# Designing a minibinder for holo-[acyl-carrier-protein] synthase

The target is holo-[acyl-carrier-protein] synthase from Paenibacillaceae.

Target sequence: MIYGIGHDILEIKRVERLLSGKLSEAFMIKVLTTKECELARNRGANKAEFVAGRFAAKEAITKAFGCGIGAIIGFHDIEILPDAWGKPWVQLSEEAWERLDLSGQIVDYAIHLSISHQREMASTYAIVEQLT

Starting binder sequence: MSEEDEREEEVLDREERTLRRERRAVKAELRRSNSPARRSSNSRWLALIEEMIEELREERARR

Folding the sequences together gives this model.
Amino acid sequence: MIYGIGHDILEIKRVERLLSGKLSEAFMIKVLTTKECELARNRGANKAEFVAGRFAAKEAITKAFGCGIGAIIGFHDIEILPDAWGKPWVQLSEEAWERLDLSGQIVDYAIHLSISHQREMASTYAIVEQLT
Amino acid sequence: MSEEDEREEEVLDREERTLRRERRAVKAELRRSNSPARRSSNSRWLALIEEMIEELREERARR
Repeated sequence: MIYGIGHDILEIKRVERLLSGKLSEAFMIKVLTTKECELARNRGANKAEFVAGRFAAKEAITKAFGCGIGAIIGFHDIEILPDAWGKPWVQLSEEAWERLDLSGQIVDYAIHLSISHQREMASTYAIVEQLT
Repeated sequence: MSEEDEREEEVLDREERTLRRERRAVKAELRRSNSPARRSSNSRWLALIEEMIEELREERARR
């Protein structure tokens, strides 16, 4: 059963303006986990695209849960890393799961994510599926 | 004030100007009334920028 769907879009240039200044690290730390920051630093010319994609993805995921980024789920409660095939793998923190207070266990839910990048926009869709 | 202190203060000034410019831009976008998804994203972006401005000002006050 589909529990929820979320969508978000973000202009990549908005991120570029922050990453080209001395604010780059401060901004990344607020949005990304430590492992995600490492991935971003290794993206070279695609860093802004990567960060914009992660920002939009976290917004979409929390919208799919129905809460948005905030006290229940913060930016650091969501970690999105590539799996062995390079697909985004979404992990939700144990603390955020407890704050969500949904029925069942975290393993009873699947988070599906699609991230598209164009030169100008990062566009994401998230589907939260209740498996049982 | 040392040369390093002056240089650091100039960096902080530039950073604050960048954040204030971005705040103005996102506020203008919010006033234009976009789709619900864009309004939600822009509101979150604005909250993030305002948090960064406050943290920067607190850092400058400690100097």

All structures and outcomes described here are computed by a structural model and have not been checked by experiment.

## E29D + E51D + E55M

With E29D + E51D + E55M, predicted affinity decreases relative to the starting design, our first incumbent. On the binder's first helix, E29 forms a salt bridge with target R14; on its second, E51 and E55 both pair with target K30. Aspartate shortens the reach of a charge and methionine removes it, so each bridge is at risk, but the variant's pose is too uncertain to show which suffers.

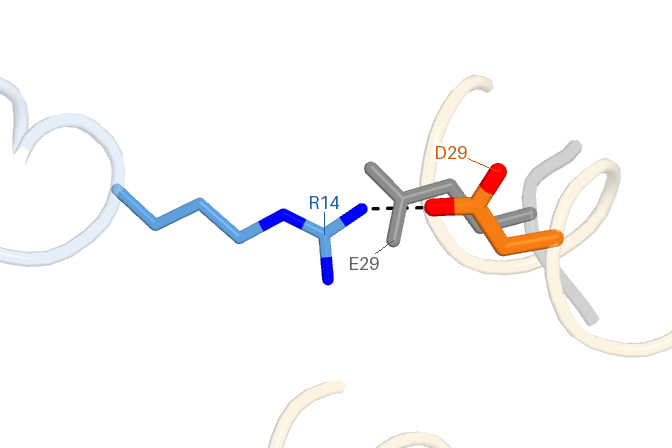
E29D near target R14, with the old side chain gray, the new one orange and target residues blue, as in all the close-ups. Only one of the repeated predictions is pictured each time, with dashes for its possible hydrogen bonds; some don't hold up in repeat predictions, and the text doesn't count them.

## A37R + S41N + E51M

A37R + S41N + E51M is a much poorer predicted binder. In the incumbent, A37 grazes target H7, D8 and K63, S41 hydrogen-bonds to target D8, and E51 pairs with target K30. Larger residues may crowd the target's strand, though no reliable pose emerges to confirm this.

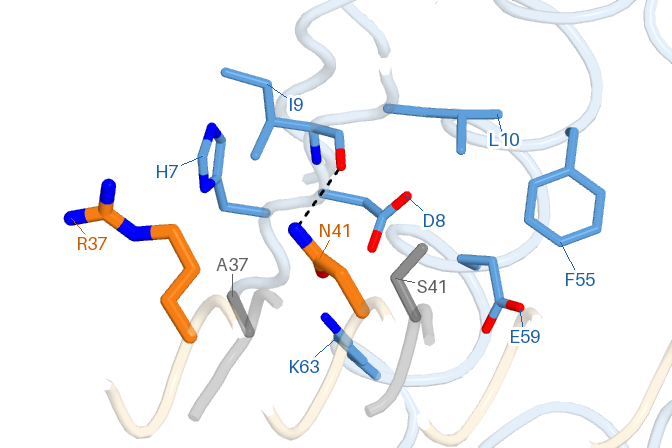
S41N and A37R with target H7, D8, I9 and K63.

## E22D

E22D alone is predicted to impair binding. Binder E22, on the first helix, forms a salt bridge with target R17. The variant cannot be placed with confidence, but since aspartate keeps the charge and loses a methylene, reach probably matters here.

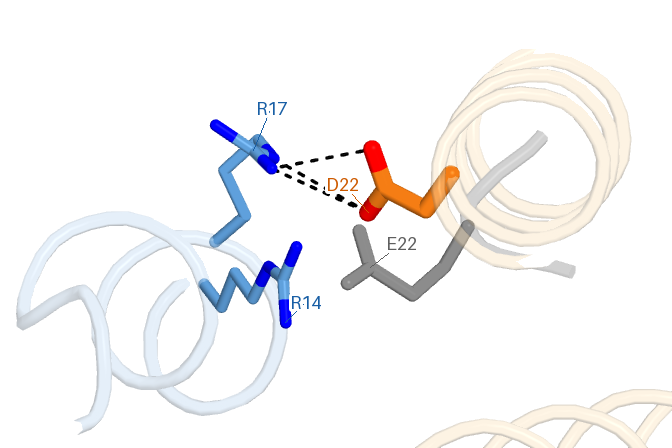
E22D beside target R14 and R17.

## E15R + N42D + E51L

E15R + N42D + E51L is expected to enhance affinity and becomes the incumbent. Binder R15 lies against target K22 and L23, as the glutamate did. D42 turns a hydrogen bond with target R14 into a salt bridge, while L51 gives up the bridge to target K30 but still rests against it, a contact suited to lysine's long aliphatic stem.

Elsewhere, binder R14 meets target K22, binder R38 pairs with target E11 while nearing the like charge of target R14, and binder R44 leaves target F55 and I69. No single edit can take the credit.

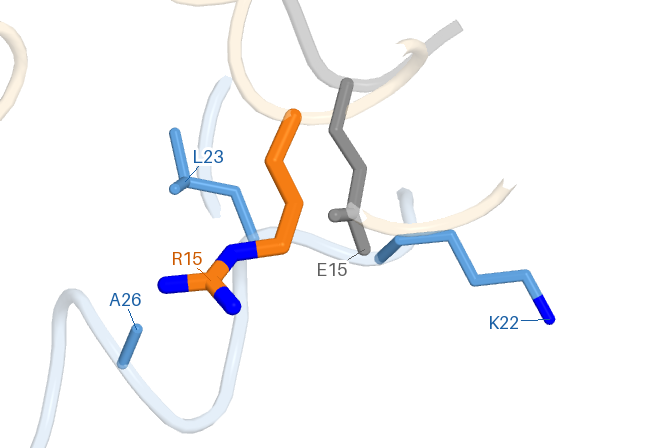
E15R with target K22, L23 and A26.

## R14E + S40I + E55Y

Predicted affinity decreases sharply with R14E + S40I + E55Y, and the pose becomes uncertain. The edits reverse the binder's charge beside target K22, put a branched hydrophobe near target K63, and remove the remaining salt bridge to target K30. That last loss is a plausible cause, though it is not isolated.

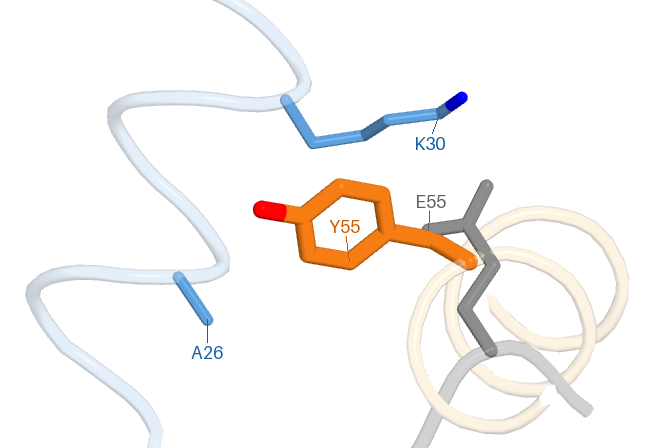
E55Y near target A26 and K30.

## T18K + L19I + L48R

T18K + L19I + L48R comes out far behind in the prediction, with no dependable pose. Binder T18 and L19 lie by target L23, while binder L48 nestles against target F27, K30, V31 and F55. Putting arginine on that largely nonpolar surface is likely to be costly, although the other edits may contribute.

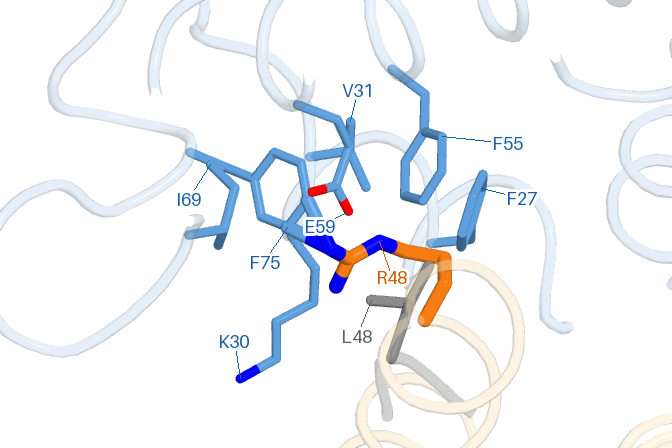
L48R among target F27, K30, V31 and F55.

## K27E

K27E leaves predicted affinity essentially unchanged, and the incumbent stays. Neither lysine nor glutamate at this first-helix position makes lasting contact with the target, which probably explains why a charge reversal is tolerated.

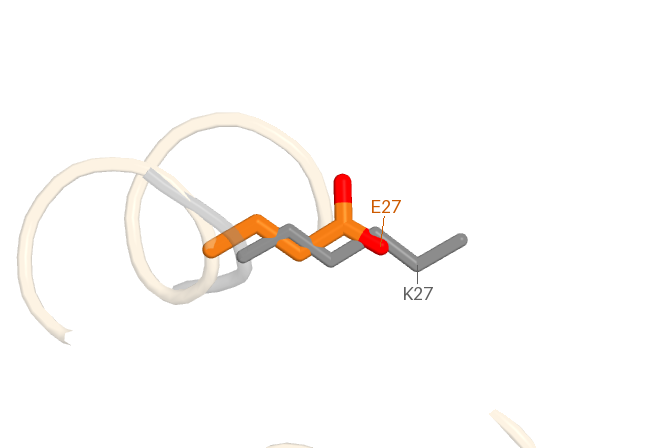
K27E, with no target residue close enough to draw.

## T18H

T18H is expected to reduce affinity substantially. Binder T18 only brushes target R17, L18 and L23, whereas histidine hydrogen-bonds to the R17 backbone and presses against both leucines. Meanwhile, binder R14 loses target K22, and binder M52 loses target L23 and K30. The ring may disturb the wider fit, but these changes do not fully explain so large a drop. A new hydrogen bond does not guarantee a better design.

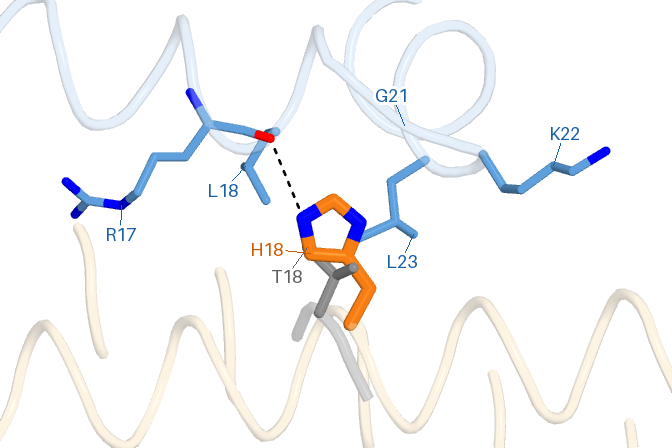
T18H with target R17, L18 and L23.

## R15E + S35D + R38E

R15E + S35D + R38E is predicted to impair binding severely, and the model finds no convincing placement. Binder position 15 reverts to glutamate beside target K22 and L23, while S35 is a loop residue with no regular target contact. R38E replaces the partner of target E11 with a like charge, so repulsion is one possible cause.

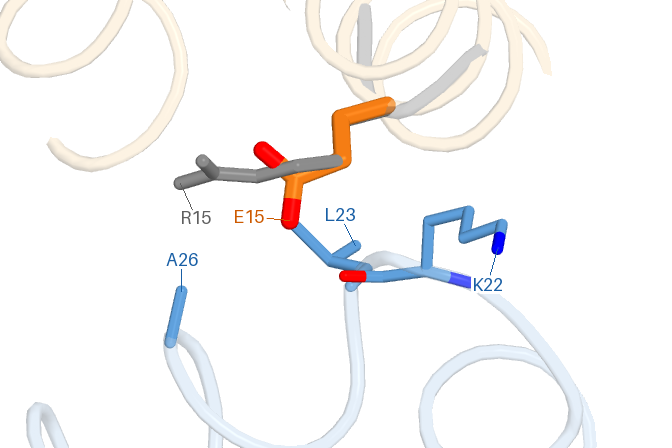
R15E near target K22, L23 and A26, with the variant laid onto the earlier design's pose.

## E22L + S41F + L51M

E22L + S41F + L51M is a far poorer predicted binder. Leucine cannot keep binder E22's salt bridge to target R17. Phenylalanine cannot reproduce binder S41's hydrogen bond to the target I9 backbone and needs much more room. L51M, beside target K30, is chemically milder, but without a trustworthy pose the effects cannot be separated.

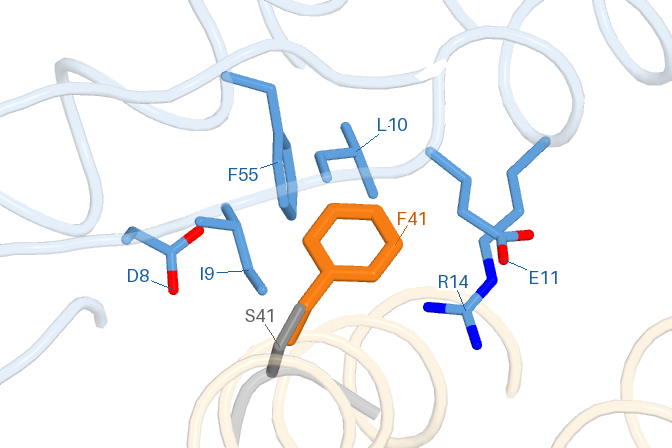
S41F near target D8, I9, L10 and E11, with the variant laid onto the earlier design's pose.

## E22Q

With E22Q, predicted affinity decreases steeply. The incumbent's E22 pairs with target R17 and leans on target L18; glutamine has nearly the same shape but no charge, and yields no well-defined complex. Together with E22D, this suggests that the position needs both glutamate's charge and its length.

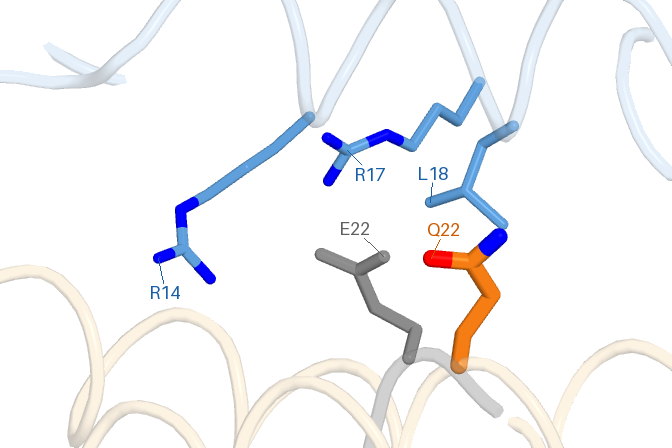
E22Q beside target R14, R17 and L18.

## R44G

R44G comes out ahead in the prediction and is carried forward. On the second helix, binder R44 forms a salt bridge with target E59 but also sits close to the positive charge of target K63. Glycine only skims target F55 and E59. Binder R38 also loses its bridge to target E11, and binder M52 its contacts with target L23 and K30.

The lost contacts cannot explain a gain. Relief from crowding or repulsion may outweigh them, even though glycine generally destabilizes helices.

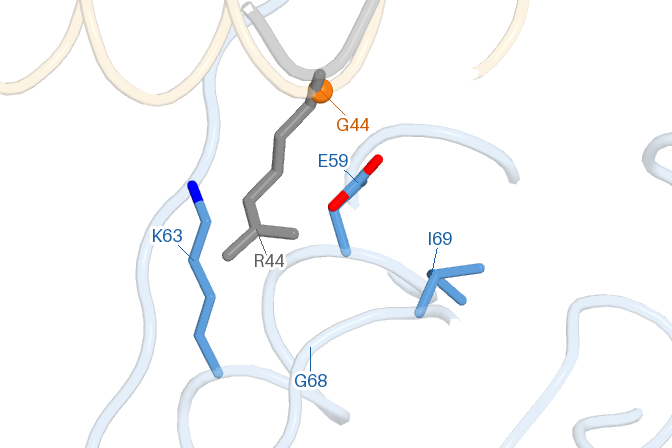
R44G with target E59, K63, G68 and I69.

## L19Y + V26I + E29P

L19Y + V26I + E29P is expected to reduce affinity greatly, and its position on the target is unresolved. Binder L19 rests on target L23, while V26 and E29 make only glancing contact with target R14. Tyrosine may be too large for its site, and proline, lacking a backbone NH, may distort the first helix.

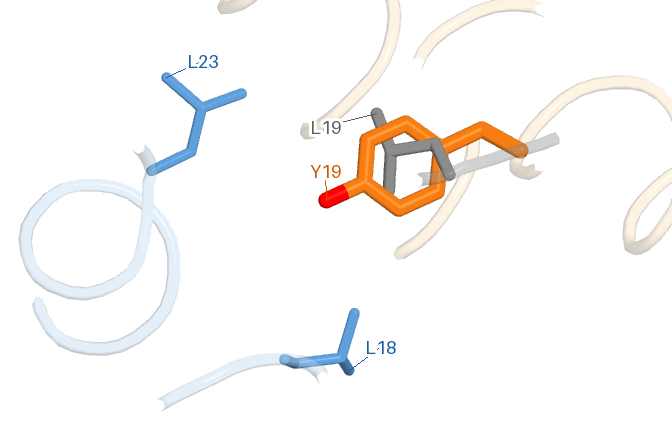
L19Y beside target L18 and L23.

## R15D

R15D is a poorer predicted binder than the incumbent. Binder R15 lies along target K22 and L23 and hydrogen-bonds to the backbone of K22, a loop residue. Aspartate retains only the L23 contact. Although an acid might seem a good neighbor for lysine, length and hydrogen-bond donation appear more useful here.

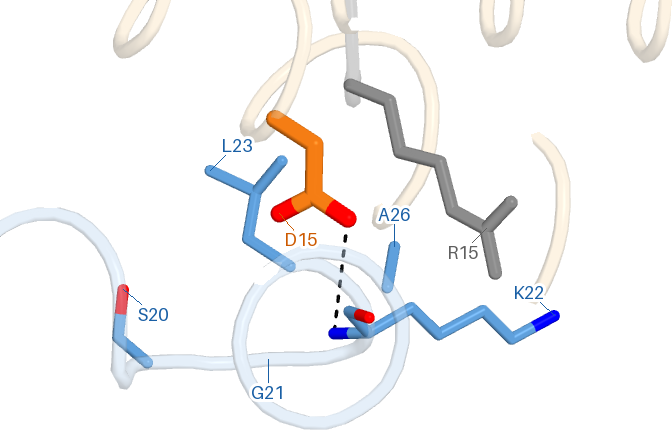
R15D with target K22, L23 and A26.

## R38E + L51I + M52I

R38E + L51I + M52I falls well behind in the prediction and gives no credible pose. In the incumbent, R38 touches target I9, L51 touches target K30, and M52 covers target A26 and F27. The new acid could repel target E11, while adjacent β-branched isoleucines could weaken the second helix or fit the target less well.

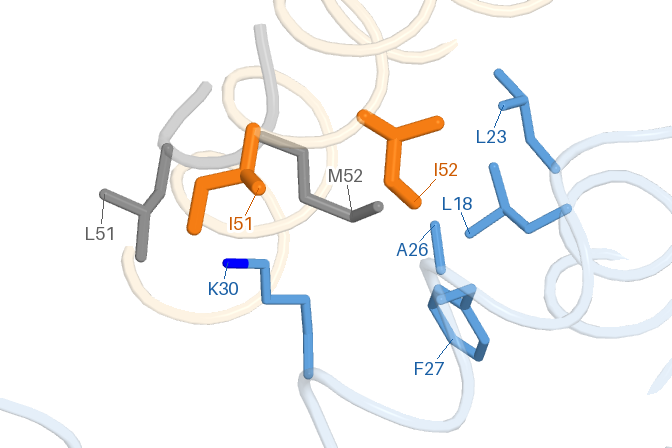
M52I and L51I near target A26, F27 and K30.

## R15V + E22Y + W45M

R15V + E22Y + W45M is predicted to impair binding heavily, leaving the pose in doubt. The first two edits remove the side chains that bond to the target K22 backbone and to target R17. Binder W45 fills a pocket lined by target L10, R14, V15, L18, F27 and F55, which methionine is unlikely to fill as well. Any of these losses could matter.

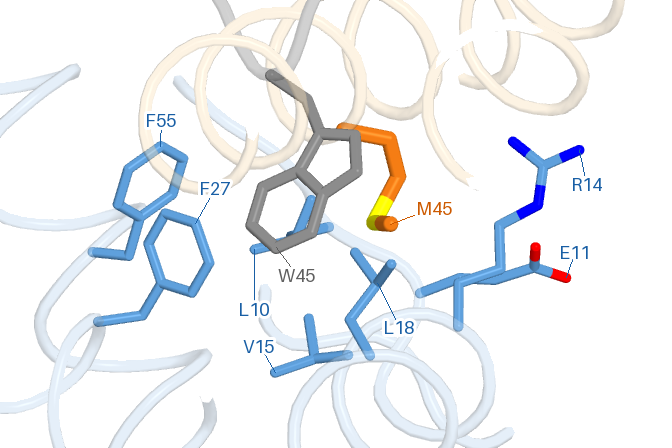
W45M among target L10, R14, V15, L18, F27 and F55.

## L19I

Predicted affinity decreases with L19I alone. Both leucine and isoleucine touch target L23, so the contacts offer no explanation. Branching closer to the backbone may alter the fit or suit the first helix less well.

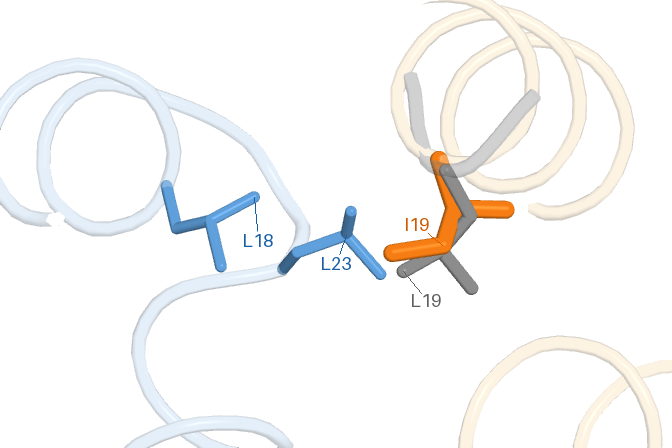
L19I beside target L18 and L23.

## R14E + A25L + A37L

R14E + A25L + A37L is a better predicted binder and replaces the incumbent. Binder E14 rests against target K22, removing a like-charge pairing. Where the alanines had no persistent contact, binder L25 now reaches target R17, and L37 covers target H7 and I9 on the strand. Binder R38 regains its bridge to target E11, and binder M52 returns to target L23.

Added nonpolar contact and reduced repulsion may both help, but neither is isolated. R14E also appeared alongside S40I + E55Y, which shows how little a combined result says about one edit.

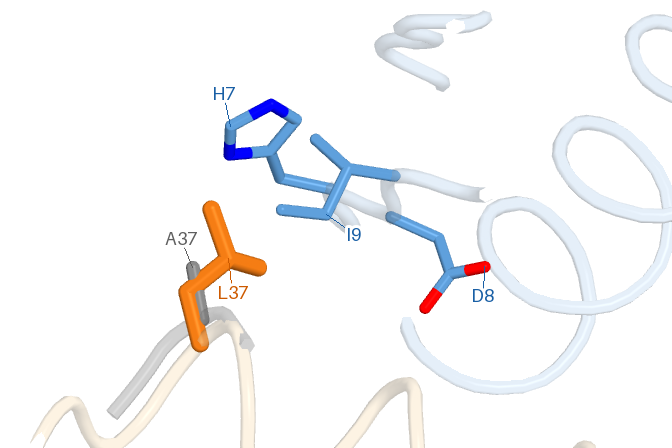
A37L with target H7, D8 and I9.

## R57A

R57A makes no appreciable difference to predicted affinity and is not kept. This second-helix position has no sustained target contact with either side chain, consistent with the neutral result.

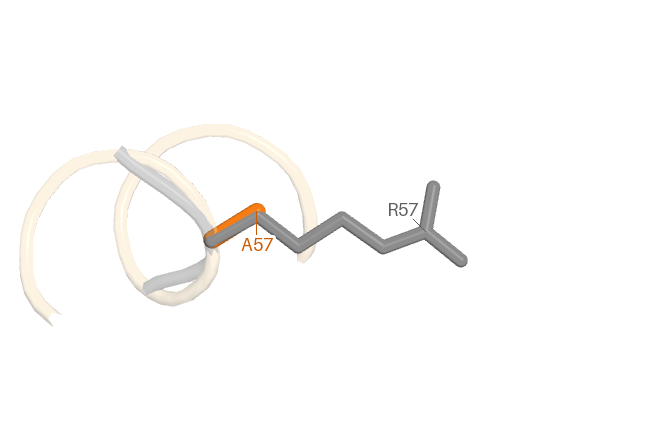
R57A, with no target residue close enough to draw.

## The resulting design

The best design carries R14E + E15R + A25L + A37L + N42D + R44G + E51L. It is a far better predicted binder than the start, and its interface is modelled with confidence.

Final binder sequence: MSEEDEREEEVLDERERTLRRERRLVKAELRRSNSPLRRSSDSGWLALIELMIEELREERARR

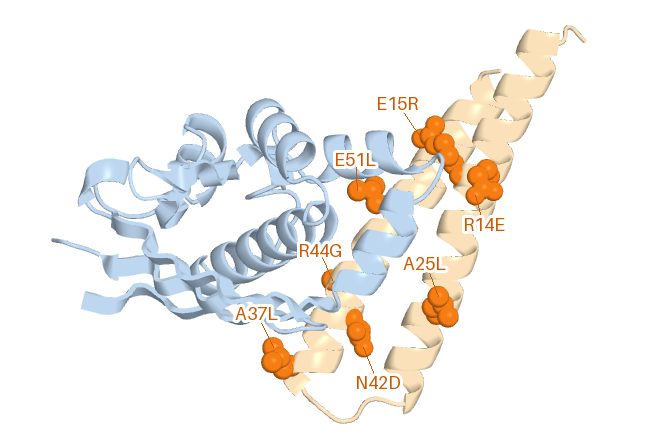
The whole final complex, with the target pale blue, the binder pale orange and side chains that differ from the start as orange spheres.

## What the target wants from a binder

The predictions favor a nonpolar core on the binder's second helix: a large aromatic, W45, in the pocket around target L18, F27 and F55, flanked by L48 and M52. This rests mainly on the modelled contacts, since none of these residues was edited alone.

On the first helix, single edits give firmer evidence. The predictions favor glutamate at 22 for target R17, a long hydrogen-bond donor such as arginine at 15 for the target K22 backbone, and threonine at 18 and leucine at 19 against target L23.

Around the core, the favored design pairs binder D42 with target R14, E55 with target K30, and R38 with target E11. Binder S40 and S41 hydrogen-bond to target K63 and the target I9 backbone. Leucines at 25, 37 and 51 extend the packing, and binder E14 adjoins target K22. Support for these choices comes from contacts and combined edits.

At binder position 44, the predictions favor glycine over arginine, while 27 and 57 tolerate the edits tried. They disfavor shortening or neutralizing E22, aspartate at 15, histidine at 18 and isoleucine at 19. More tentatively, avoid charge at 48, an acid at 38, bulk at 41, proline in the first helix and loss of the acid at 55.